The starting design is a 67-residue helical minibinder that lies against its target, an ImmA/IrrE family metallo-endopeptidase from an unclassified Schaalia.

Target sequence: MKLHEVEDAIAAHGVDIIETEYVADGIWGCYMKPMRLILVRHGLTHAARTATLLHELEHVKNGDEGHQSPRAEARINRRVARTLIAPDDWAAATRAHMQPTVEGLAVELDVPVWVVVAYVESLSLFM

Starting binder: KKEEIVEEARAIVKLLKEDPGKANEELGKAMESSKPGEIIDAFKEILENEDDESKKKLIKVFIKKLQ

Here is the predicted structure of the unmutated complex.
């Protein structure tokens, strides 16, 4: 899914996106439901912004109003990962490396590291 | 009364740097218990004394969204 498609979907829900430097360390985005607003960290790469906004769009769709459980967050992350990483691209990336690292796969697949981690976790649930 | 609303707004802005989920919850509560104009005035008062440009920009966005 491309960045503009994620942004259009957010707009279709009547939610605005604002870039800000005023966010907690380690937080790339958050959904402020009372304001109908997504805050996203300024200066994210194109890939990081896309993954972050796709994660927040899941909160918009769910109507989430506050703190979510770690399990609920993990479920969203696995959905994002399965959306951003095609199975054929995963197969090709893992074949191209003798001993792939999460960081190397993230570069190859053009996604944040946390997306690769979530993708691996989604595969483990089948096993 | 007015001072209490300003302190609530100040706490919400501080929470954005610590726990955005809780900031969201507290913002929702404030909007249920106070008129939009009162919350807007509280954010405007915080804005007058704030030196951090990124914080000021965000507070201005909140004021606009509440209007």
């Amino acid at each position: 899914m491309k960045l503009h498609e994620v942004e259009d979907a957010i707009a279709a829900h009547g939610v605005d996106i604002i870039e800000t430097e005023y966010v907690a360390d380690g937080i790339w985005g958050c959904y402020m439901k009372p304001m109908r607003l997504i805050l996203v960290r300024h200066g994210l790469t194109h890939a990081a912004r896309t993954a972050t906004l796709l994660h927040e769009l899941e909160h918009v769709k769910n109507g989430d109003e506050g703190h979510q459980s770690p399990r609920a967050e993990a479920r969203i992350n696995r959905r994002v990962a399965r959306t951003l990483i095609a199975p054929d691209d995963w197969a090709a990336a893992t074949r191209a490396h003798m001993q792939p690292t999460v960081e190397g796969l993230a570069v190859e697949l053009d996604v944040p590291v946390w997306v690769v981690v979530a993708y691996v976790e989604s595969l483990s649930l089948f096993m | 009364k007015k001072e209490e609303i300003v302190e609530e707004a100040r706490a919400i802005v501080k929470l954005l740097k610590e726990d955005p989920g809780k900031a969201n919850e507290e913002l929702g509560k404030a909007m249920e218990s106070s008129k939009p104009g009162e919350i807007i005035d509280a954010f405007k008062e915080i804005l007058e004394n704030e030196d951090d440009e990124s914080k000021k920009k965000l507070i201005k966005v909140f004021i606009k969204k509440l209007q």

The binder's first and fourth helices flank target Tyr22. Its second helix runs along target Cys30 to Met35 and the Glu65 to His67 loop, while the fourth also covers target Ile18, Leu37 and Leu39. All structures and binding effects here are computed estimates, untested by experiment. Each trial makes substitutions in the current lead, the best binder so far.

Is binding lost with p.Gly28Ser? No, it is predicted to be preserved. Gly28, in the second helix, only grazes target Pro34. Serine adds a hydrogen bond to target Glu65, but without clear benefit, so the starting design remains the current lead.

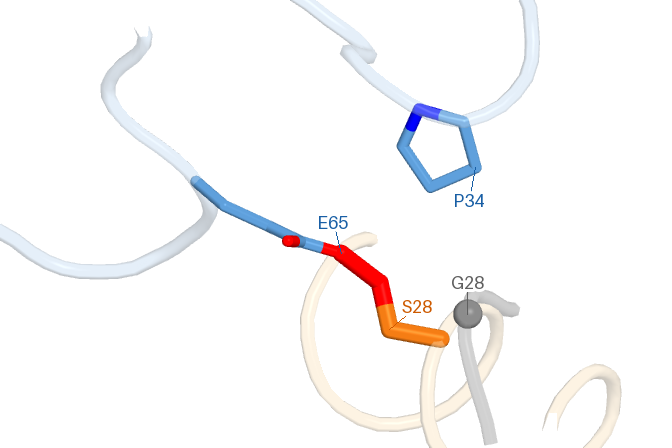
The p.Gly28Ser substitution near target Pro34 and Glu65, with the old side chain gray, the new one orange and target residues blue. In every panel, a dashed line is a polar contact in that particular model; the text counts only contacts that most of the models share.

How does binding shift, if at all, with p.Lys17Met and p.Asn24His? It is predicted to shift downward. In the first helix, methionine keeps lysine's packing but loses its hydrogen bond to the backbone of target Val23. In the second, histidine reaches more of the target than asparagine, bonding to the backbones of Tyr31, Lys33 and Gly66, while binder Glu25 loses its bond to target His67. Either substitution could be responsible, and neither is kept.

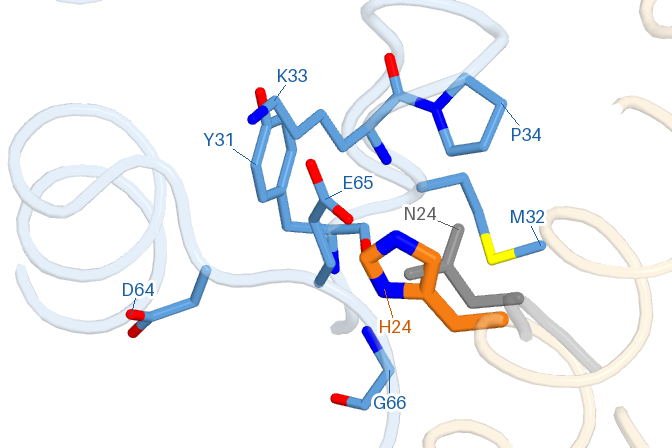
The p.Asn24His substitution beside target Tyr31 to Pro34 and Asp64 to Gly66.

True or false: p.Val13Ile with p.Asn24Leu would cost the binder some binding. True, the predicted loss is large. Ile13, in the first helix, still packs against target Tyr22 but lacks valine's backbone hydrogen bond to it. Leucine cannot make asparagine's bonds to the backbones of target Lys33 and Glu65. Both losses may matter, and the pair is dropped.

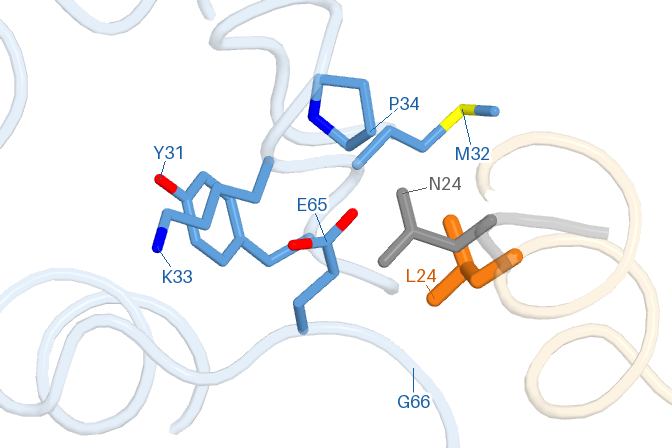
The p.Asn24Leu substitution beside target Tyr31 to Pro34, Glu65 and Gly66.

What happens to affinity when p.Lys55Met and p.Val61Ile are introduced? Predicted affinity falls sharply. These fourth-helix positions keep their respective target partners, Tyr22 and Ile18. However, binder Asp52 now engages Tyr22 and binder Val13 loses hold of it, suggesting an unfavorable rearrangement around the ring. The current lead stands.

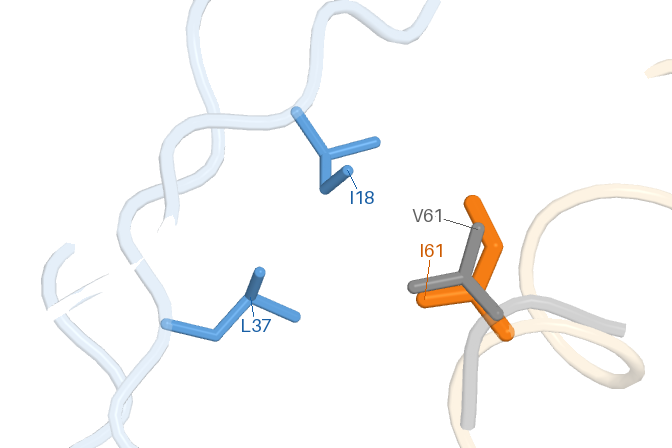
The p.Val61Ile substitution near target Ile18 and Leu37.

Should I worry that p.Lys17Glu might wreck binding? Yes, binding is predicted to worsen greatly. Glutamate hydrogen-bonds to target Tyr22 but gives up both lysine's packing on target Val23 and its bond to that backbone. A negative charge may also suit this loop poorly, given the target's Glu21 and Asp25. Lysine stays.

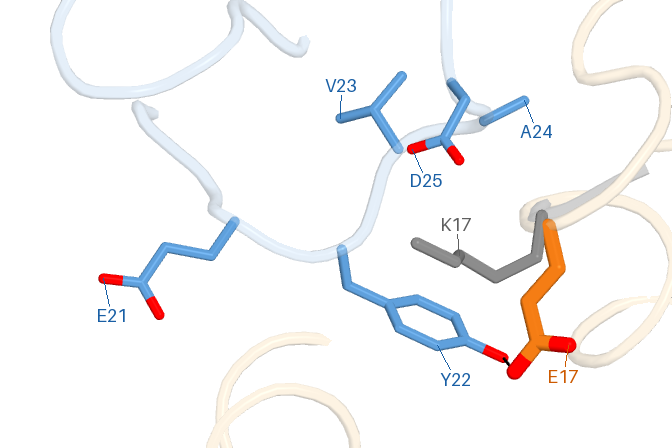
The p.Lys17Glu substitution beside target Glu21 to Asp25.

Is binding lost with p.Lys55Ile alone? Yes, modeled binding declines. Isoleucine packs on target Tyr22 as lysine does, though binder Ser54 loses contact with target Glu21. Since methionine also appears in a weaker design, lysine's charged tip may be useful here, and it is retained.

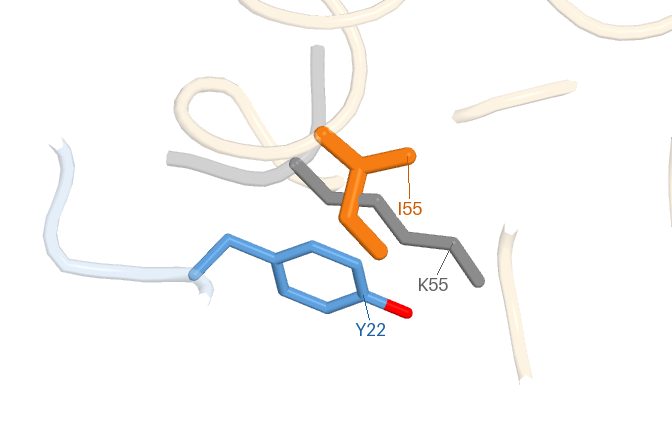
The p.Lys55Ile substitution next to target Tyr22.

Which way, if any, does p.Gly37Ser move binding? Upward, by prediction, and this variant becomes the current lead. Neither residue at this third-helix position touches the target steadily, so contacts do not explain the gain. Serine might help by restricting backbone flexibility.

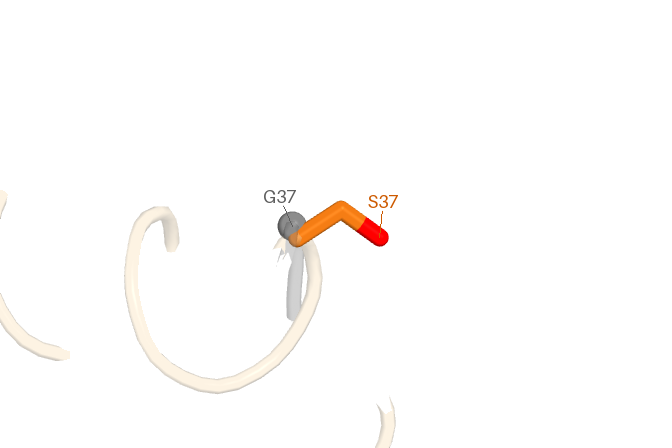
The p.Gly37Ser substitution, with no target residue close enough to draw.

True or false: p.Asp52Ala would weaken binding. True, the predicted drop is large, although the variant's placement on the target is too uncertain to interpret. Asp52 sits in a loop without steady target contact. It might stabilize the start of the fourth helix, as aspartates often do, and it stays.

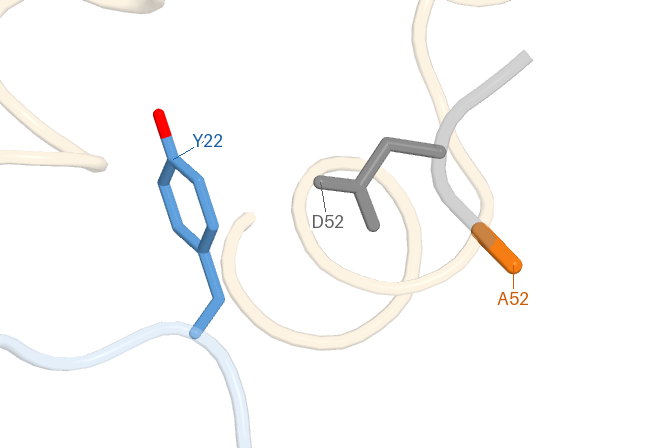
The p.Asp52Ala variant laid onto the earlier design's pose, near target Tyr22.

What does p.Lys22Glu do to affinity? Predicted affinity holds steady. Both side chains merely brush target His67 from the second helix, which may be why reversing the charge matters little. The current lead is unchanged.

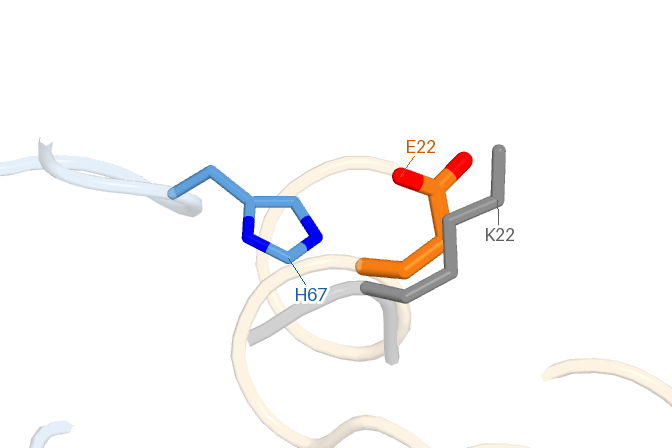
The p.Lys22Glu substitution near target His67.

Is there reason to worry about p.Ala23Trp with p.Glu25Gln? Yes, binding is expected to worsen. Both lie in the second helix. Tryptophan packs on target Met32 and Met35, beyond alanine's light touch, but glutamine loses glutamate's packing on target Gly66 and its bond to the His67 backbone. Binder Val13 also leaves target Tyr22. The added packing apparently cannot compensate, and the pair is discarded.

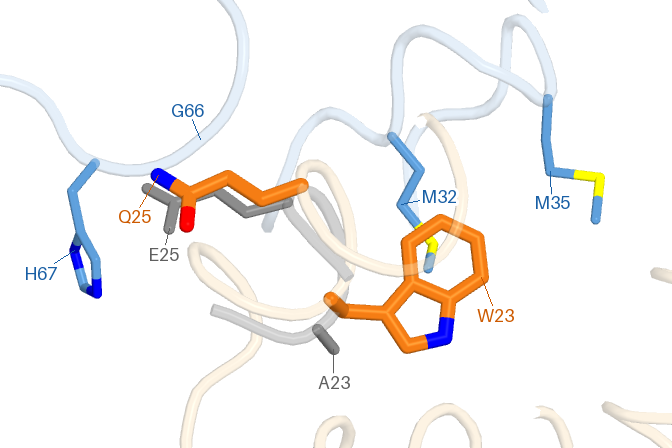
The p.Ala23Trp and p.Glu25Gln substitutions near target Met32, Met35, Gly66 and His67.

Is binding lost with p.Val13Gln? Yes, predicted binding declines steeply. The backbone hydrogen bond to target Tyr22 survives, but the packing does not. A compact nonpolar side chain probably fits against this ring better than a long polar one, so valine remains.

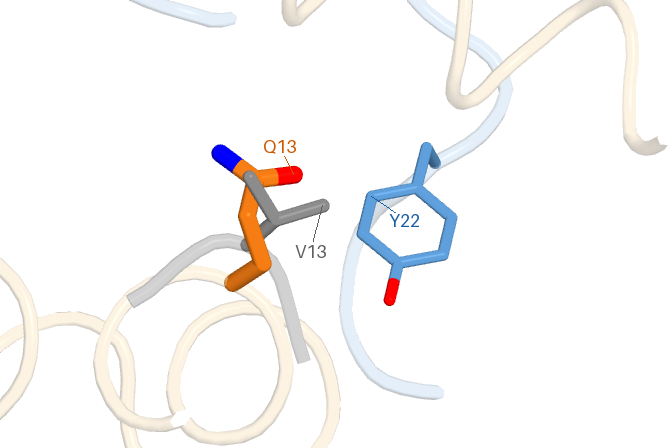
The p.Val13Gln substitution beside target Tyr22.

How does binding shift, if at all, with p.Asn24Thr? It shifts upward in the model, giving a new current lead. In the preceding lead, asparagine bonds to the backbone of target Tyr31 and packs on Met32. Threonine forgoes that bond and packs on target Met32, Pro34 and Gly66. A compact fit may matter more here than hydrogen bonding, consistent with the paired trials of the larger histidine and leucine.

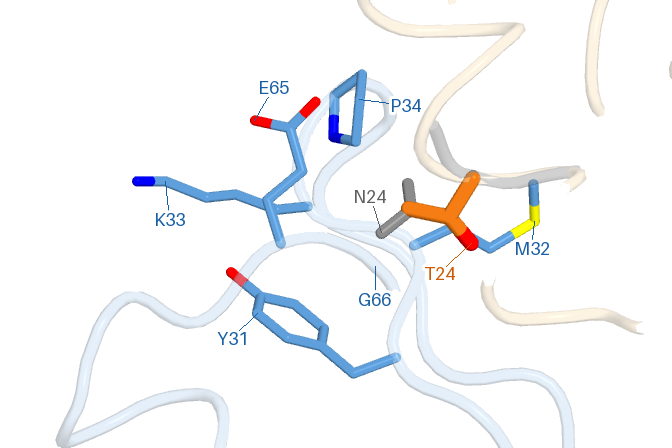
The p.Asn24Thr substitution beside target Tyr31 to Pro34, Glu65 and Gly66.

True or false: p.Lys2Met would cost some binding. False, binding is predicted to be retained. Neither residue makes steady target contact from the start of the first helix, and the substitution is not adopted.

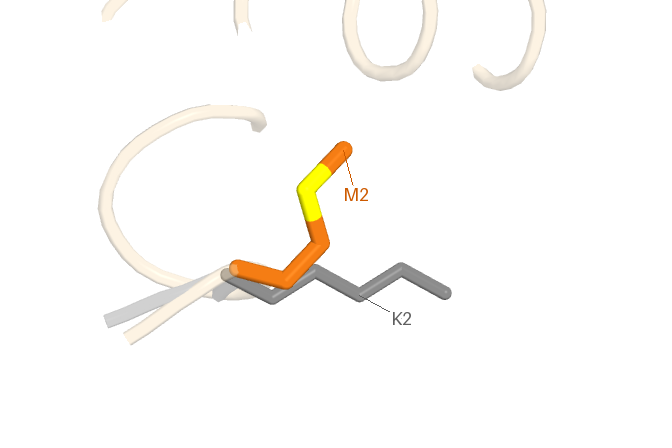
The p.Lys2Met substitution, with no target residue close enough to draw.

What happens to affinity with p.Lys17Arg and p.Lys22Asn? Computed affinity stays about level. Arginine keeps the positive charge and the packing on target Tyr22 and Val23, bonding to the backbone at Tyr22 and Ala24 instead of Val23. Asn22, like lysine, only skims target His67. The current lead stays.

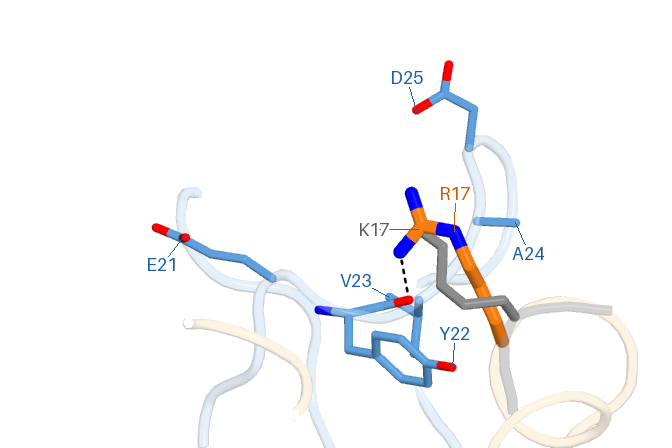
The p.Lys17Arg substitution beside target Glu21 to Asp25.

Should I fear for binding with p.Asp19Phe? No, it is predicted to leave binding much as it is. Asp19, in the loop before the second helix, hydrogen-bonds to target His67, whereas phenylalanine finds no steady partner. That bond seems dispensable, but the swap offers no advantage and is not kept.

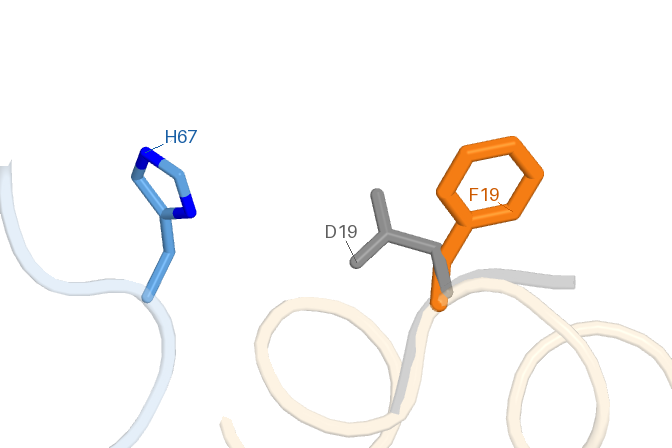
The p.Asp19Phe substitution near target His67.

Is binding lost with p.Lys14Arg and p.Met31Leu? No, the model suggests it is preserved. Both residues at first-helix position 14 only graze target Tyr22. In the second helix, leucine loosens methionine's packing on target Pro34, apparently at little cost. Neither is carried forward.

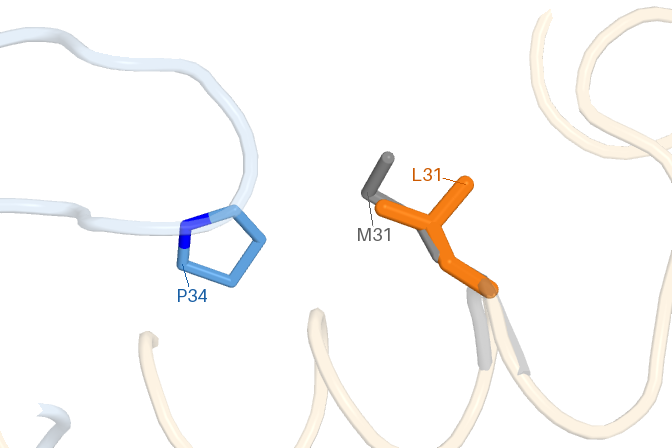
The p.Met31Leu substitution near target Pro34.

Which way, if any, do p.Gly21His and p.Glu32Arg move binding? They are predicted to move it upward, and this variant becomes the current lead. Both are in the second helix. Where glycine makes only glancing contact, histidine packs on target Cys30, Gly66 and His67. Arginine replaces a glutamate with no steady partner and forms a salt bridge with target Glu65. Filling space and pairing charges could each help, but their shares are unknown.

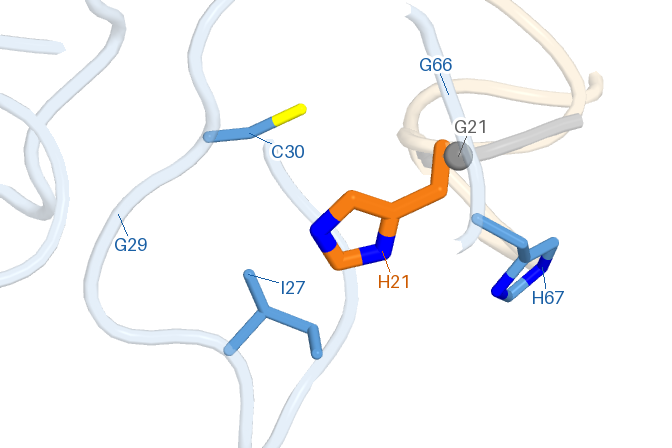
The p.Gly21His substitution among target Ile27, Gly29, Cys30, Gly66 and His67.

True or false: p.Glu18Asp would reduce binding. False, predicted binding is retained. At the end of the first helix, glutamate brushes target Ala24, and aspartate brushes Ala24 and Ile27. Such light contact seems to count for little, and glutamate stays.

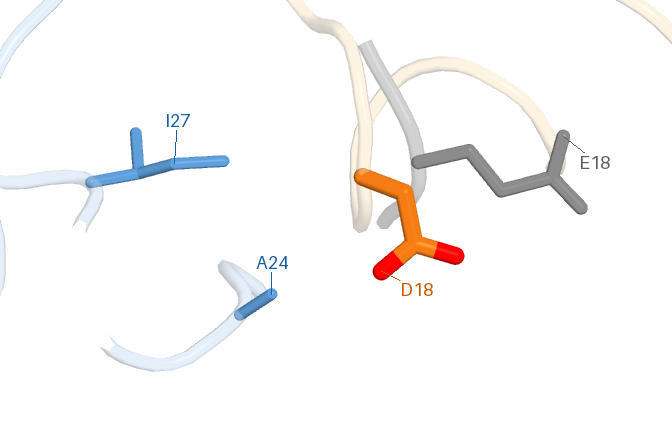
The p.Glu18Asp substitution near target Ala24 and Ile27.

The best design overall carries p.Gly21His, p.Asn24Thr, p.Glu32Arg and p.Gly37Ser. It is predicted to bind far better than the starting design, with a confidently modeled interface.

Final binder: KKEEIVEEARAIVKLLKEDPHKATEELGKAMRSSKPSEIIDAFKEILENEDDESKKKLIKVFIKKLQ

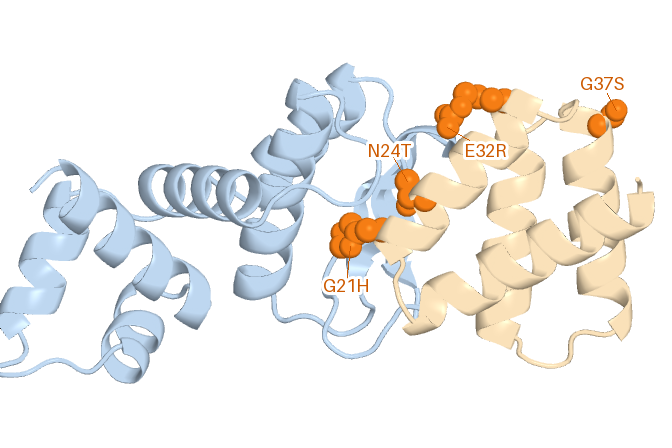
The final complex, with the target pale blue, the binder pale orange and side chains that differ from the start as orange spheres.

The predictions favor a binder that surrounds target Tyr22 with compact Val13, nonpolar Leu16 and Leu58, and long, positive side chains at positions 17 and 55. Along the second helix, they favor a small threonine at 24, Glu25 against the target's His67 backbone, and the pairing of space-filling His21 with Arg32, which meets target Glu65. Binder Pro20, Leu27, Val61, Phe62 and Leu66 supply further nonpolar packing, and Lys65 pairs with target Asp16, though none of these is tested alone. Away from steady contact, Ser37 and Asp52 are preferred. The predictions argue against glutamine at 13, glutamate at 17, isoleucine at 55 and alanine at 52, and, less certainly, against bulk at 23 or 24.